# Tuning a minibinder against a Paramecium HIT domain protein

The surface this binder covers has two main parts: an exposed beta strand and a neighbouring helical face that mixes hydrophobic and polar side chains. It belongs to a HIT domain-containing protein from Paramecium. The 85-residue minibinder starts with its first strand paired to the target's strand and its third and fourth helices against the helical face.

Target sequence: MDYFKFGSLIIPGSLVFWNKQYCYCTIPVVKLLPGHVLLIPKRQSLRLQDLDPAEIFDLGLSVKFLTKSLEKYFDCTSSTVNVSSFSNESDGLNHCFIHIIPRKEGDIKKNDDLYGLLENYPNDFIRQFHNTLGLGNAFSDQMRDTLSQEAKKYKEFLQQCLHEEIKLK

Starting binder: MIIDIKREDGVKYVTIYEDGEEFDLEFDKENDEEIEELLGDPYEIYVEAKEDEDELIERLMELAEENPNEAYLLFLLLFVVIFSN

Co-folded model of the target and the binder:
């Protein structure tokens, strides 16, 4: 089974549905809206601008494909993309990443509420990761299975989207 | 940075929030001068290569490798996101 680094955390490969040369995308343990996913550079860095050009383009092309594909999957035409960065090394996550959230009209009362949730997200993620996947009991096994089933659905759908894109070229 | 993308009737509406500032972009042919002034050389490459995404990415990658300014690399990521279909 493959494992993926996210700061000091280890993401089980069963949660990863998109795996590129320099980045990967996973189902988050903290989901703010349906279809919320995390696109994470494989190399740990505090900020995206500290990555190499090849890494940046791999992320950008992934954002392009993932927003379009997930909008299709969830039958919507809007996305929120958020770059989460760290100005200084801390005892927190210390690993920049990108939120991708398909959006529907009325999915949240105010956009500012979503932006506030994104601001606190890295600390919430670390806590919930330990509370849900770090316990090694029947609850954590059930949570892993649920997230893995969602990842499998996205992986199958994205493979279909890639096949369709190749046919059109 | 927060990027809100809305696709409607062949037009892409992009709102960028950064450091308390908001930038609203509407991508159609009538906004070319405003977009060119904002984006500079990457936009010129886009206009020349927009019909061939592989060529566009290759040329932007070459430009980034010759100009490894960290802010410029972040700009290229934003550029790819903004001009995606």
């Amino acid at each position: 089974m493959d494992y993926f680094k996210f700061g000091s955390l280890i993401i089980p490969g069963s949660l990863v549905f998109w795996n590129k040369q320099y980045c990967y995308c996973t189902i988050p343990v903290v989901k703010l809206l349906p279809g919320h996913v995390l696109l994470i550079p494989k190399r740990q860095s505090l900020r995206l601008q500290d990555l190499d050009p090849a890494e940046i383009f791999d992320l950008g092309l992934s954002v392009k494909f993932l927003t379009k594909s997930l909008e299709k999957y969830f039958d919507c035409t809007s996305s929120t993309v958020n770059v989460s960065s760290f100005s200084n090394e801390s005892d927190g996550l210390n690993h920049c990443f990108i939120h991708i959230i398909p959006r529907k009209e009325g999915d949240i009362k105010k956009n500012d509420d979503l932006y506030g949730l994104l601001e606190n997200y890295p600390n919430d993620f670390i806590r919930q990761f330990h509370n849900t996947l770090g316990l090694g009991n029947a609850f954590s096994d059930q949570m892993r299975d649920t997230l893995s089933q969602e990842a499998k659905k996205y992986k199958e759908f994205l493979q279909q989207c890639l096949h369709e894109e190749i046919k059109l070229k | 940075m927060i990027i809100d993308i809305k696709r409607e009737d062949g037009v892409k509406y992009v709102t960028i929030y950064e450091d308390g500032e908001e930038f609203d972009l509407e991508f159609d042919k009538e906004n070319d001068e405003e977009i060119e002034e904002l984006l500079g050389d990457p936009y010129e490459i886009y206009v020349e290569a927009k019909e061939d995404e592989d060529e566009l990415i290759e040329r932007l990658m070459e430009l980034a490798e010759e100009n490894p300014n960290e802010a410029y690399l972040l700009f290229l990521l934003l550029f790819v996101v903004i001009f995606s279909n």

All structures and outcomes here are computed, not measured. Each trial mutates the baseline, meaning the best design so far. Target residues are labelled as such, and all others are the binder's.

Trial 1. Q: Does I2T with N85D improve, impair or maintain predicted binding? A: It likely maintains it. On the first strand, Thr2 keeps isoleucine's contact with target Tyr115 and hydrogen-bonds to target Asn82 instead of packing against it. The terminal residue 85 only grazes target Lys68 either way. The baseline stays.

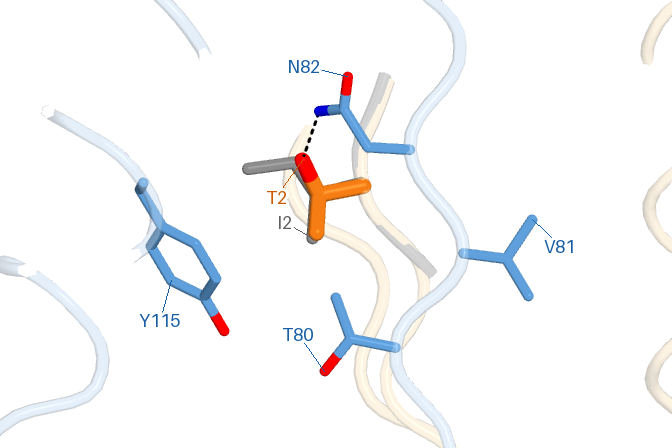
I2T, with the old side chain in gray, the new one in orange, and target Thr80, Val81, Asn82 and Tyr115 in blue. Here and below, any dashes link polar atoms that lie close in one sampled model; a bond that most other predictions lack is treated as absent in the text.

Trial 2. Q: Is the M1H, L60Q variant predicted to bind less or more avidly than the baseline? A: Far less avidly. Met1 bonds through its backbone to target Asn82 and Val83, while Leu60 in helix 3 rests on target Phe57. The variant cannot be placed reliably, so its contacts are unknown. Putting polar glutamine against an aromatic ring may contribute.

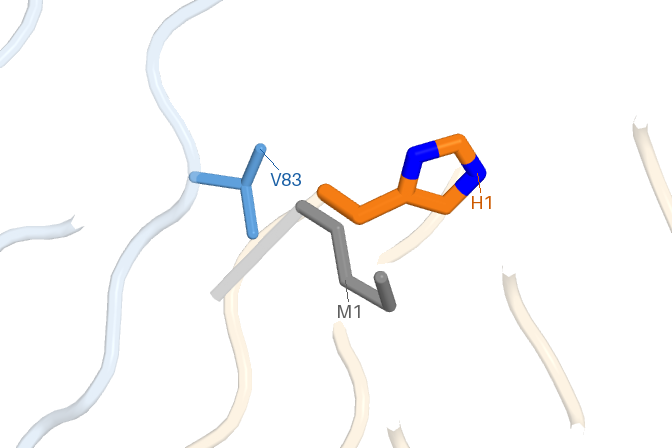
M1H beside target Val83.

Trial 3. Q: Can the Y17K, L74F variant out-bind the baseline in the model? A: No, it ties, and is set aside. On strand 2, Lys17 lies against target Tyr115 as tyrosine does and adds a hydrogen bond to it. In helix 4, neither leucine nor phenylalanine at position 74 makes lasting contact.

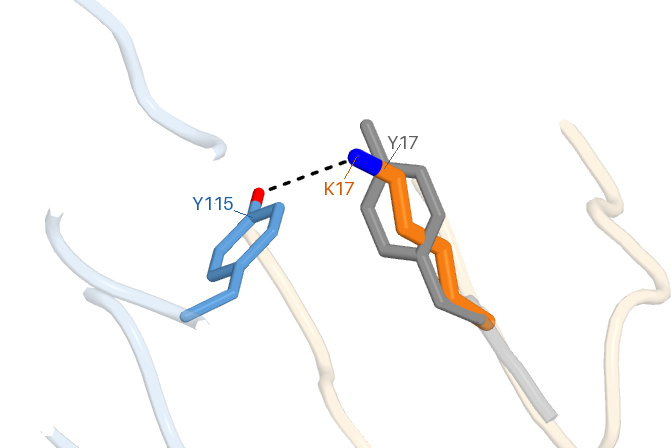
Y17K beside target Tyr115.

Trial 4. Q: Quick check on A64L: predicted gain, loss or wash? A: A wash. The longer side chain in helix 3 keeps its contact with target Pro53 and also reaches target Ile56, but the extra packing brings no evident benefit. Ala64 stays.

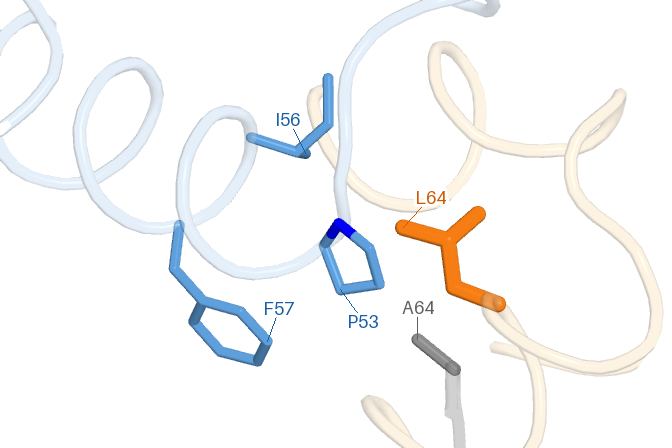
A64L with target Pro53, Ile56 and Phe57.

Trial 5. Q: Would K6Q make a stronger or weaker candidate? A: Neither; predicted binding seems equivalent. Both side chains merely brush target Thr77 and Ser78. Neighbouring Arg7 gains a hydrogen bond to target Thr67, but the baseline stands.

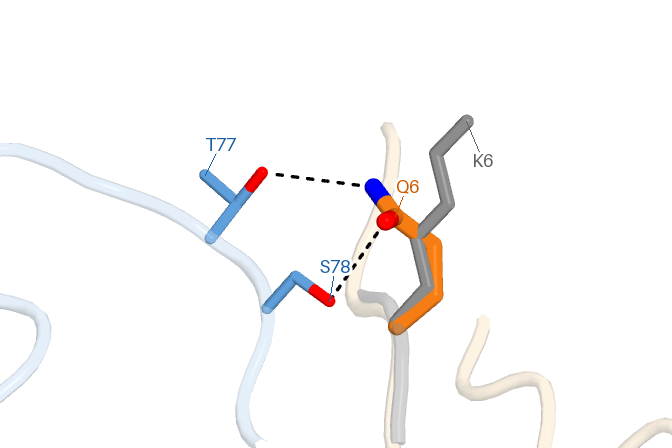
K6Q near target Thr77 and Ser78.

Trial 6. Q: What do E70D and L73K mean for target engagement? A: Stronger engagement is predicted, and both mutations enter the baseline. In helix 4, Glu70 leans on target Gln49 and Leu73 skims target Ile56, yet neither replacement holds a steady contact. The contacts do not explain this gain.

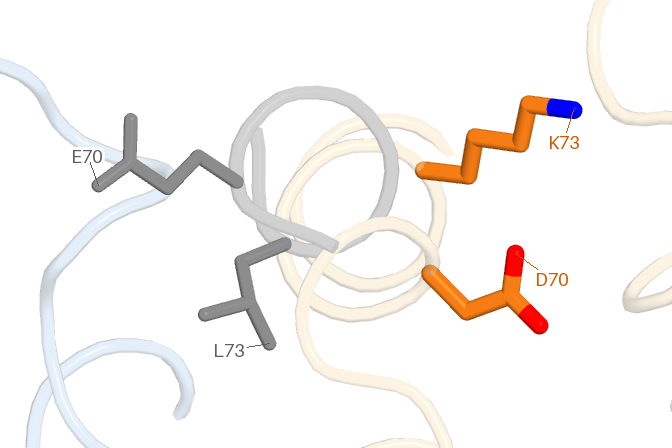
L73K and E70D, with the old binder laid onto the new pose and no target residue near enough to draw.

Trial 7. Q: Does L74D with L77F improve, impair or maintain predicted binding? A: It likely improves it greatly, and both are kept. Neither helix 4 leucine engages the target consistently. Now Asp74 hydrogen-bonds to target Gln49, and Phe77 nestles among target Leu48, Ile56, Leu59, Gly60, Val63, Val83 and Ile98. Lys73 also gains a hydrogen bond to the backbone of target Gln49. The ring plausibly fills a hydrophobic pocket that leucine cannot, although the two mutations' effects are not separated.

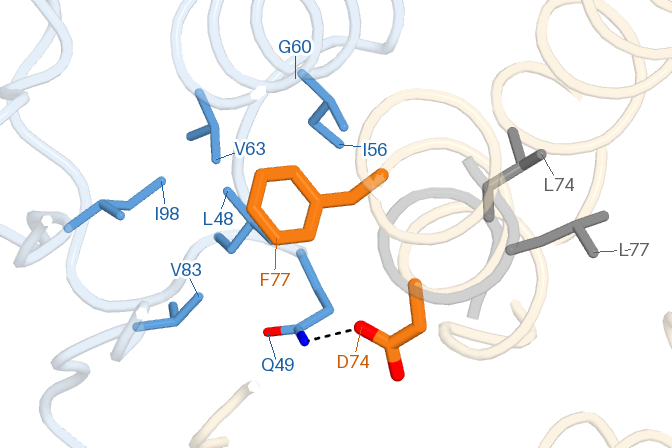
L77F and L74D with target Leu48, Gln49, Ile56, Gly60, Val63, Val83 and Ile98, the old binder laid onto the new pose.

Trial 8. Q: Should the I2T, K73I variant bind less or more avidly than this baseline? A: Far less avidly, by prediction. Lys73 donates hydrogen bonds to the backbone of target Gln49 and Leu51. Isoleucine's side chain cannot, and retains only the contact with target Ile56. Thr2 behaves as in trial 1, making the lost lysine the likelier cause.

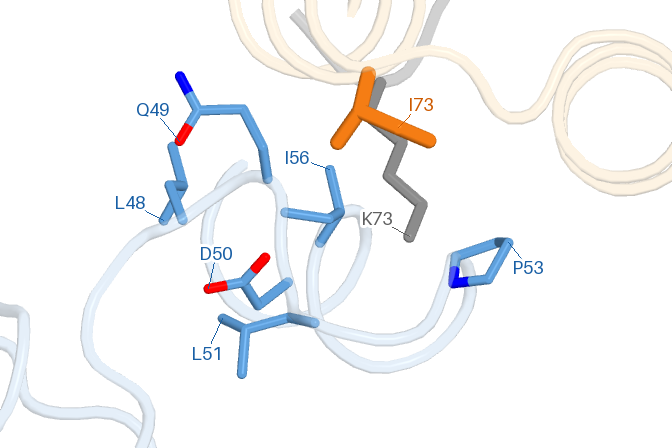
K73I with target Leu48, Gln49, Asp50, Leu51, Pro53 and Ile56.

Trial 9. Q: Can the K6Y, D70M variant out-bind the baseline? A: No, it is predicted to fall far short. In the current baseline, Asp70 forms a salt bridge with target Arg47 and touches target Gln49. Uncharged methionine loses both, and the binder shifts. Position 6 remains peripheral, which points toward the missing salt bridge.

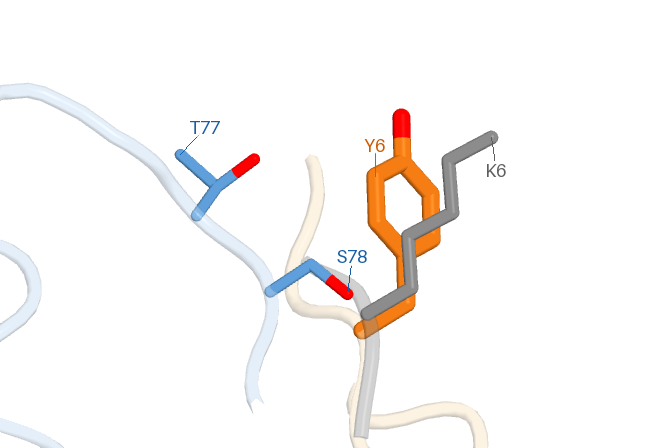
K6Y near target Thr77 and Ser78.

Trial 10. Q: D70R with L76A: gain, loss or wash? A: A large predicted loss. Arg70 carries the wrong charge to pair with target Arg47, and Ala76 in helix 4 gives up leucine's packing against target Pro53 and Ile56. Lys73 also lets go of target Gln49. Either mutation could be responsible.

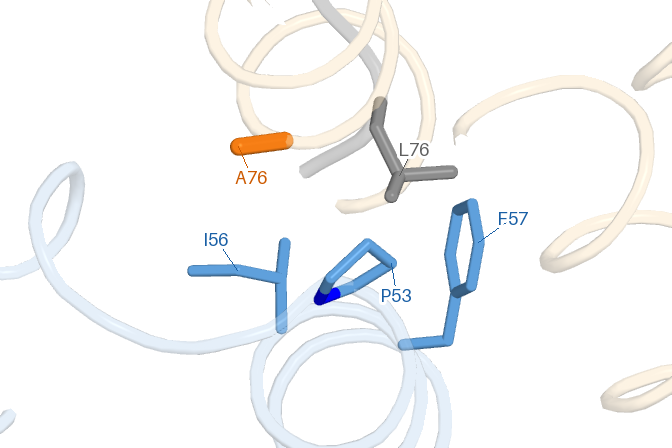
L76A with target Pro53, Ile56 and Phe57.

Trial 11. Q: Would I5Y with M61V make a stronger or weaker candidate? A: Much weaker, the prediction suggests. Tyr5 preserves the strand pairing with target Ser79 and adds hydrogen bonds, including to target Thr67 and Glu71. In helix 3, however, Val61 loses methionine's contacts with target Pro53, Ala54 and Phe57. The new polar bonds may not repay that packing, or the bulky tyrosine may carry its own cost.

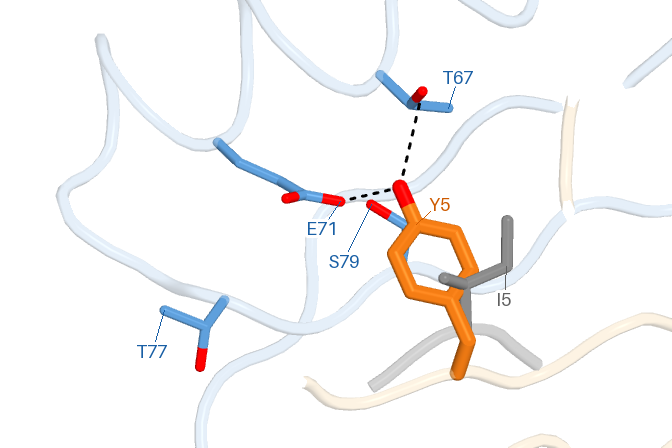
I5Y with target Thr67, Glu71, Thr77 and Ser79.

Trial 12. Q: What is the predicted consequence of L76M with S84A? A: Probably weaker engagement. Met76 stays on target Pro53 but trades target Ile56 for Phe57. Near the binder's end, Ala84 lacks the hydroxyl with which serine bonds to target Lys64. Either change could matter.

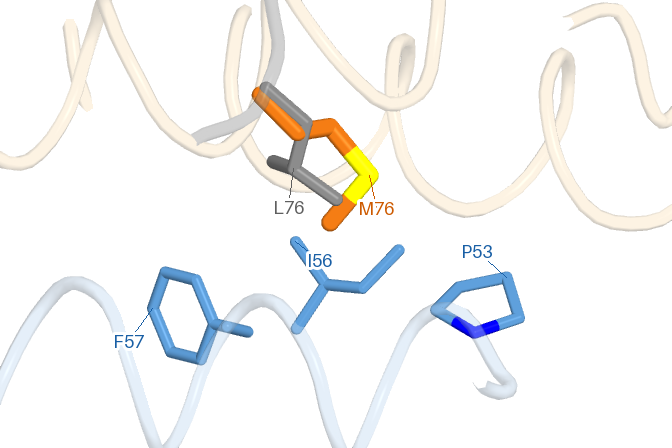
L76M with target Pro53, Ile56 and Phe57.

Trial 13. Q: Does I3V with F77L improve, impair or maintain predicted binding? A: It likely impairs it severely. Val3 keeps the backbone pairing with target Val81, but Leu77 loses the ring's pocket contacts. The binder shifts, and Asp70 parts from target Arg47. This supports a role for Phe77 as an anchor.

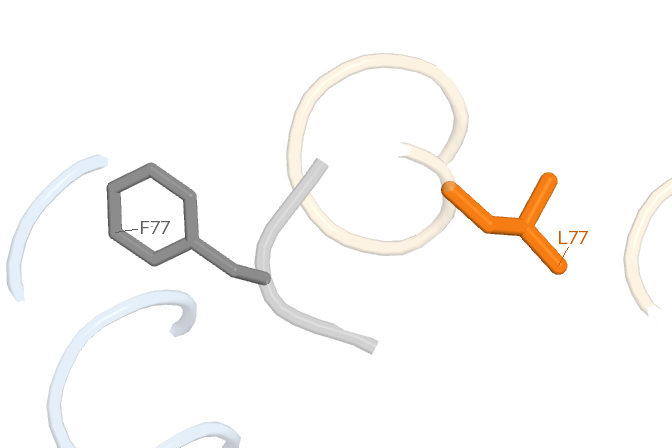
F77L, with the old binder laid onto the new pose and no target residue near enough to draw.

Trial 14. Q: Is the D70W, F77T variant expected to bind less or more avidly than the baseline? A: Far less avidly. Tryptophan cannot form the salt bridge to target Arg47, and small, polar threonine makes none of the pocket contacts. The pose moves, and Lys73 loses its bonds to the target backbone, so the damage probably has several sources.

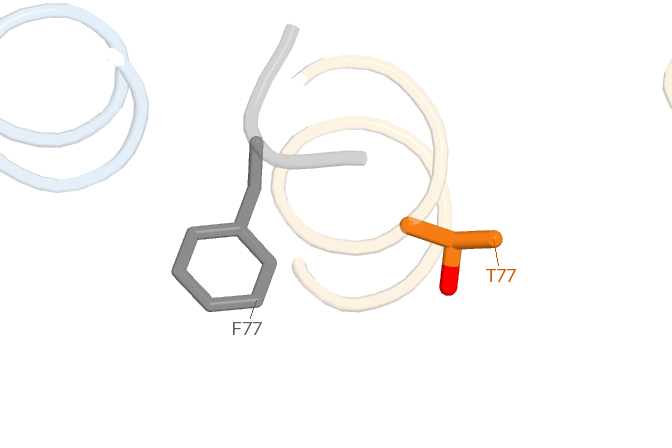
F77T, with the old binder overlaid on the new pose and no target residue within drawing range.

Trial 15. Q: Can the V80A variant out-bind the baseline? A: Yes, in the model it can, and it becomes the baseline. Ala80 in helix 4 touches target Phe57, Gly60 and Leu61, just as valine does. Leu76 gains contact with target Phe57, while Met61 leaves target Ala54. A smaller side chain may let the helices settle together more comfortably.

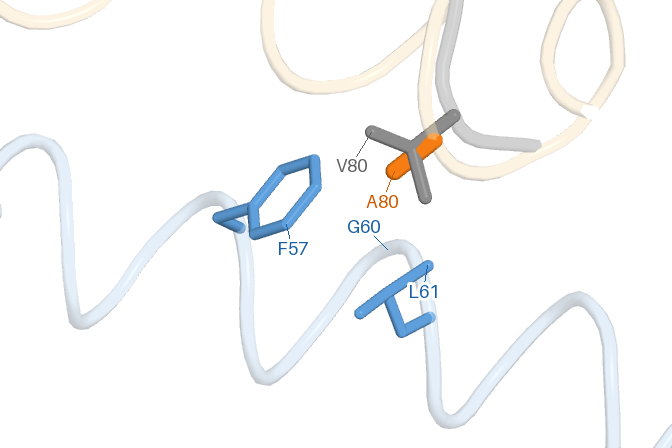
V80A with target Phe57, Gly60 and Leu61.

Trial 16. Q: Quick check on P42F: gain, loss or wash? A: A predicted loss. Position 42 in helix 2 has no stable contact with the target before or after. Met61 regains target Ala54, but the contacts offer no clear explanation.

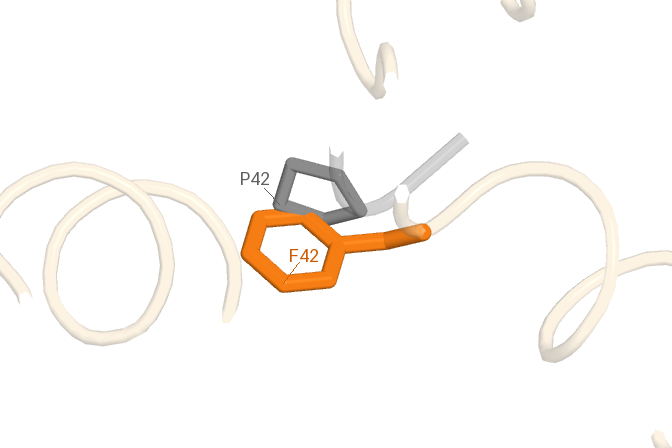
P42F, with no target residue near enough to draw.

Trial 17. Q: Would M61I make a stronger or weaker candidate? A: Much weaker, by prediction. Met61 lies across target Pro53 and Phe57, whereas isoleucine scarcely reaches the proline. Together with valine in trial 11, this suggests that shorter, beta-branched side chains lack the reach needed here.

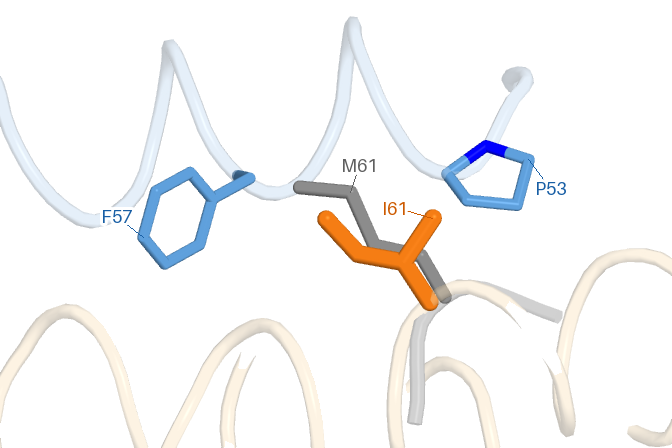
M61I with target Pro53 and Phe57.

Trial 18. Q: What is the predicted consequence of V81I with F83M? A: Probably weaker engagement, so neither is kept. In helix 4, Ile81 meets target Gly60 and Val63 as valine does, and position 83 stays off the interface. Arg7 loses a backbone hydrogen bond to target Thr77. Crowding at position 81 is possible, but the contacts do not settle it.

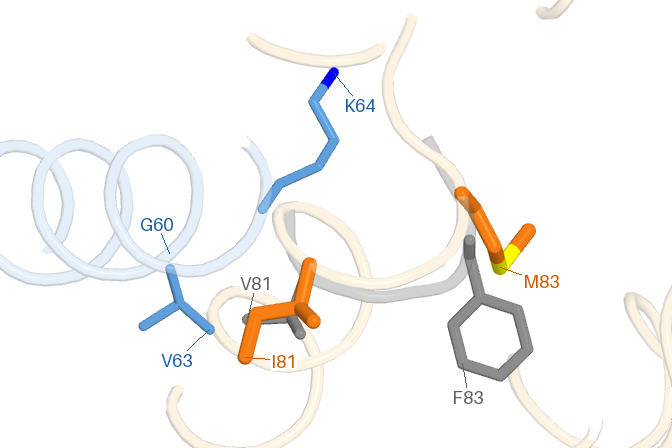
V81I and F83M with target Gly60, Val63 and Lys64.

The best design comes from trial 15. It carries E70D, L73K, L74D, L77F and V80A, and its predicted binding is far better than the starting binder's.

Final binder: MIIDIKREDGVKYVTIYEDGEEFDLEFDKENDEEIEELLGDPYEIYVEAKEDEDELIERLMELAEENPNDAYKDFLFLFAVIFSN

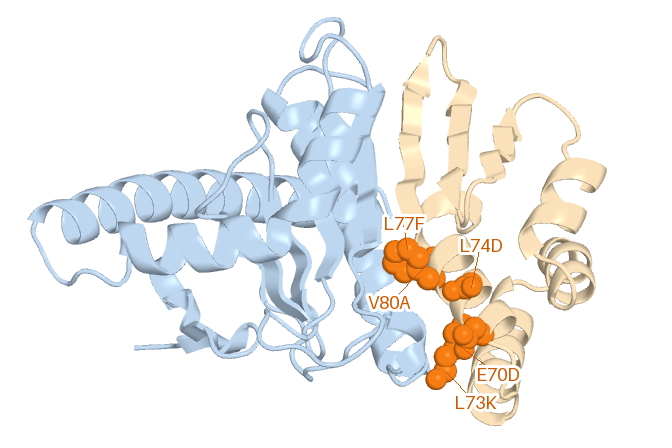
The final complex, with the target in pale blue, the binder in pale orange and side chains that differ from the start as orange spheres.

So what does this target want? The predictions favor a large aromatic side chain at binder position 77, in the pocket around target Leu48, Val63 and Ile98. Nearby, they favor long, flexible Met61 and hydrophobic Leu76 over target Pro53 and Phe57, with small Ala80 and compact Val81 facing target Gly60.

At the polar rim, they favor acidic Asp70 opposite target Arg47, Lys73 bonding to the backbone of target Gln49 and Leu51, Asp74 bonding to target Gln49, and possibly Ser84 bonding to target Lys64. Binder positions 1, 3, 5 and 7 hold the strand pairing through their backbones, and extra hydrogen bonds around the strands bring no evident gain.

Most of these preferences are inferred from paired mutations, with the cleanest evidence at positions 61 and 80. The predictions argue against shrinking Phe77 or Leu76, removing the charges at 70 and 73, placing a beta-branched residue at 61, or assuming that a residue outside the interface, such as Pro42, is free to change.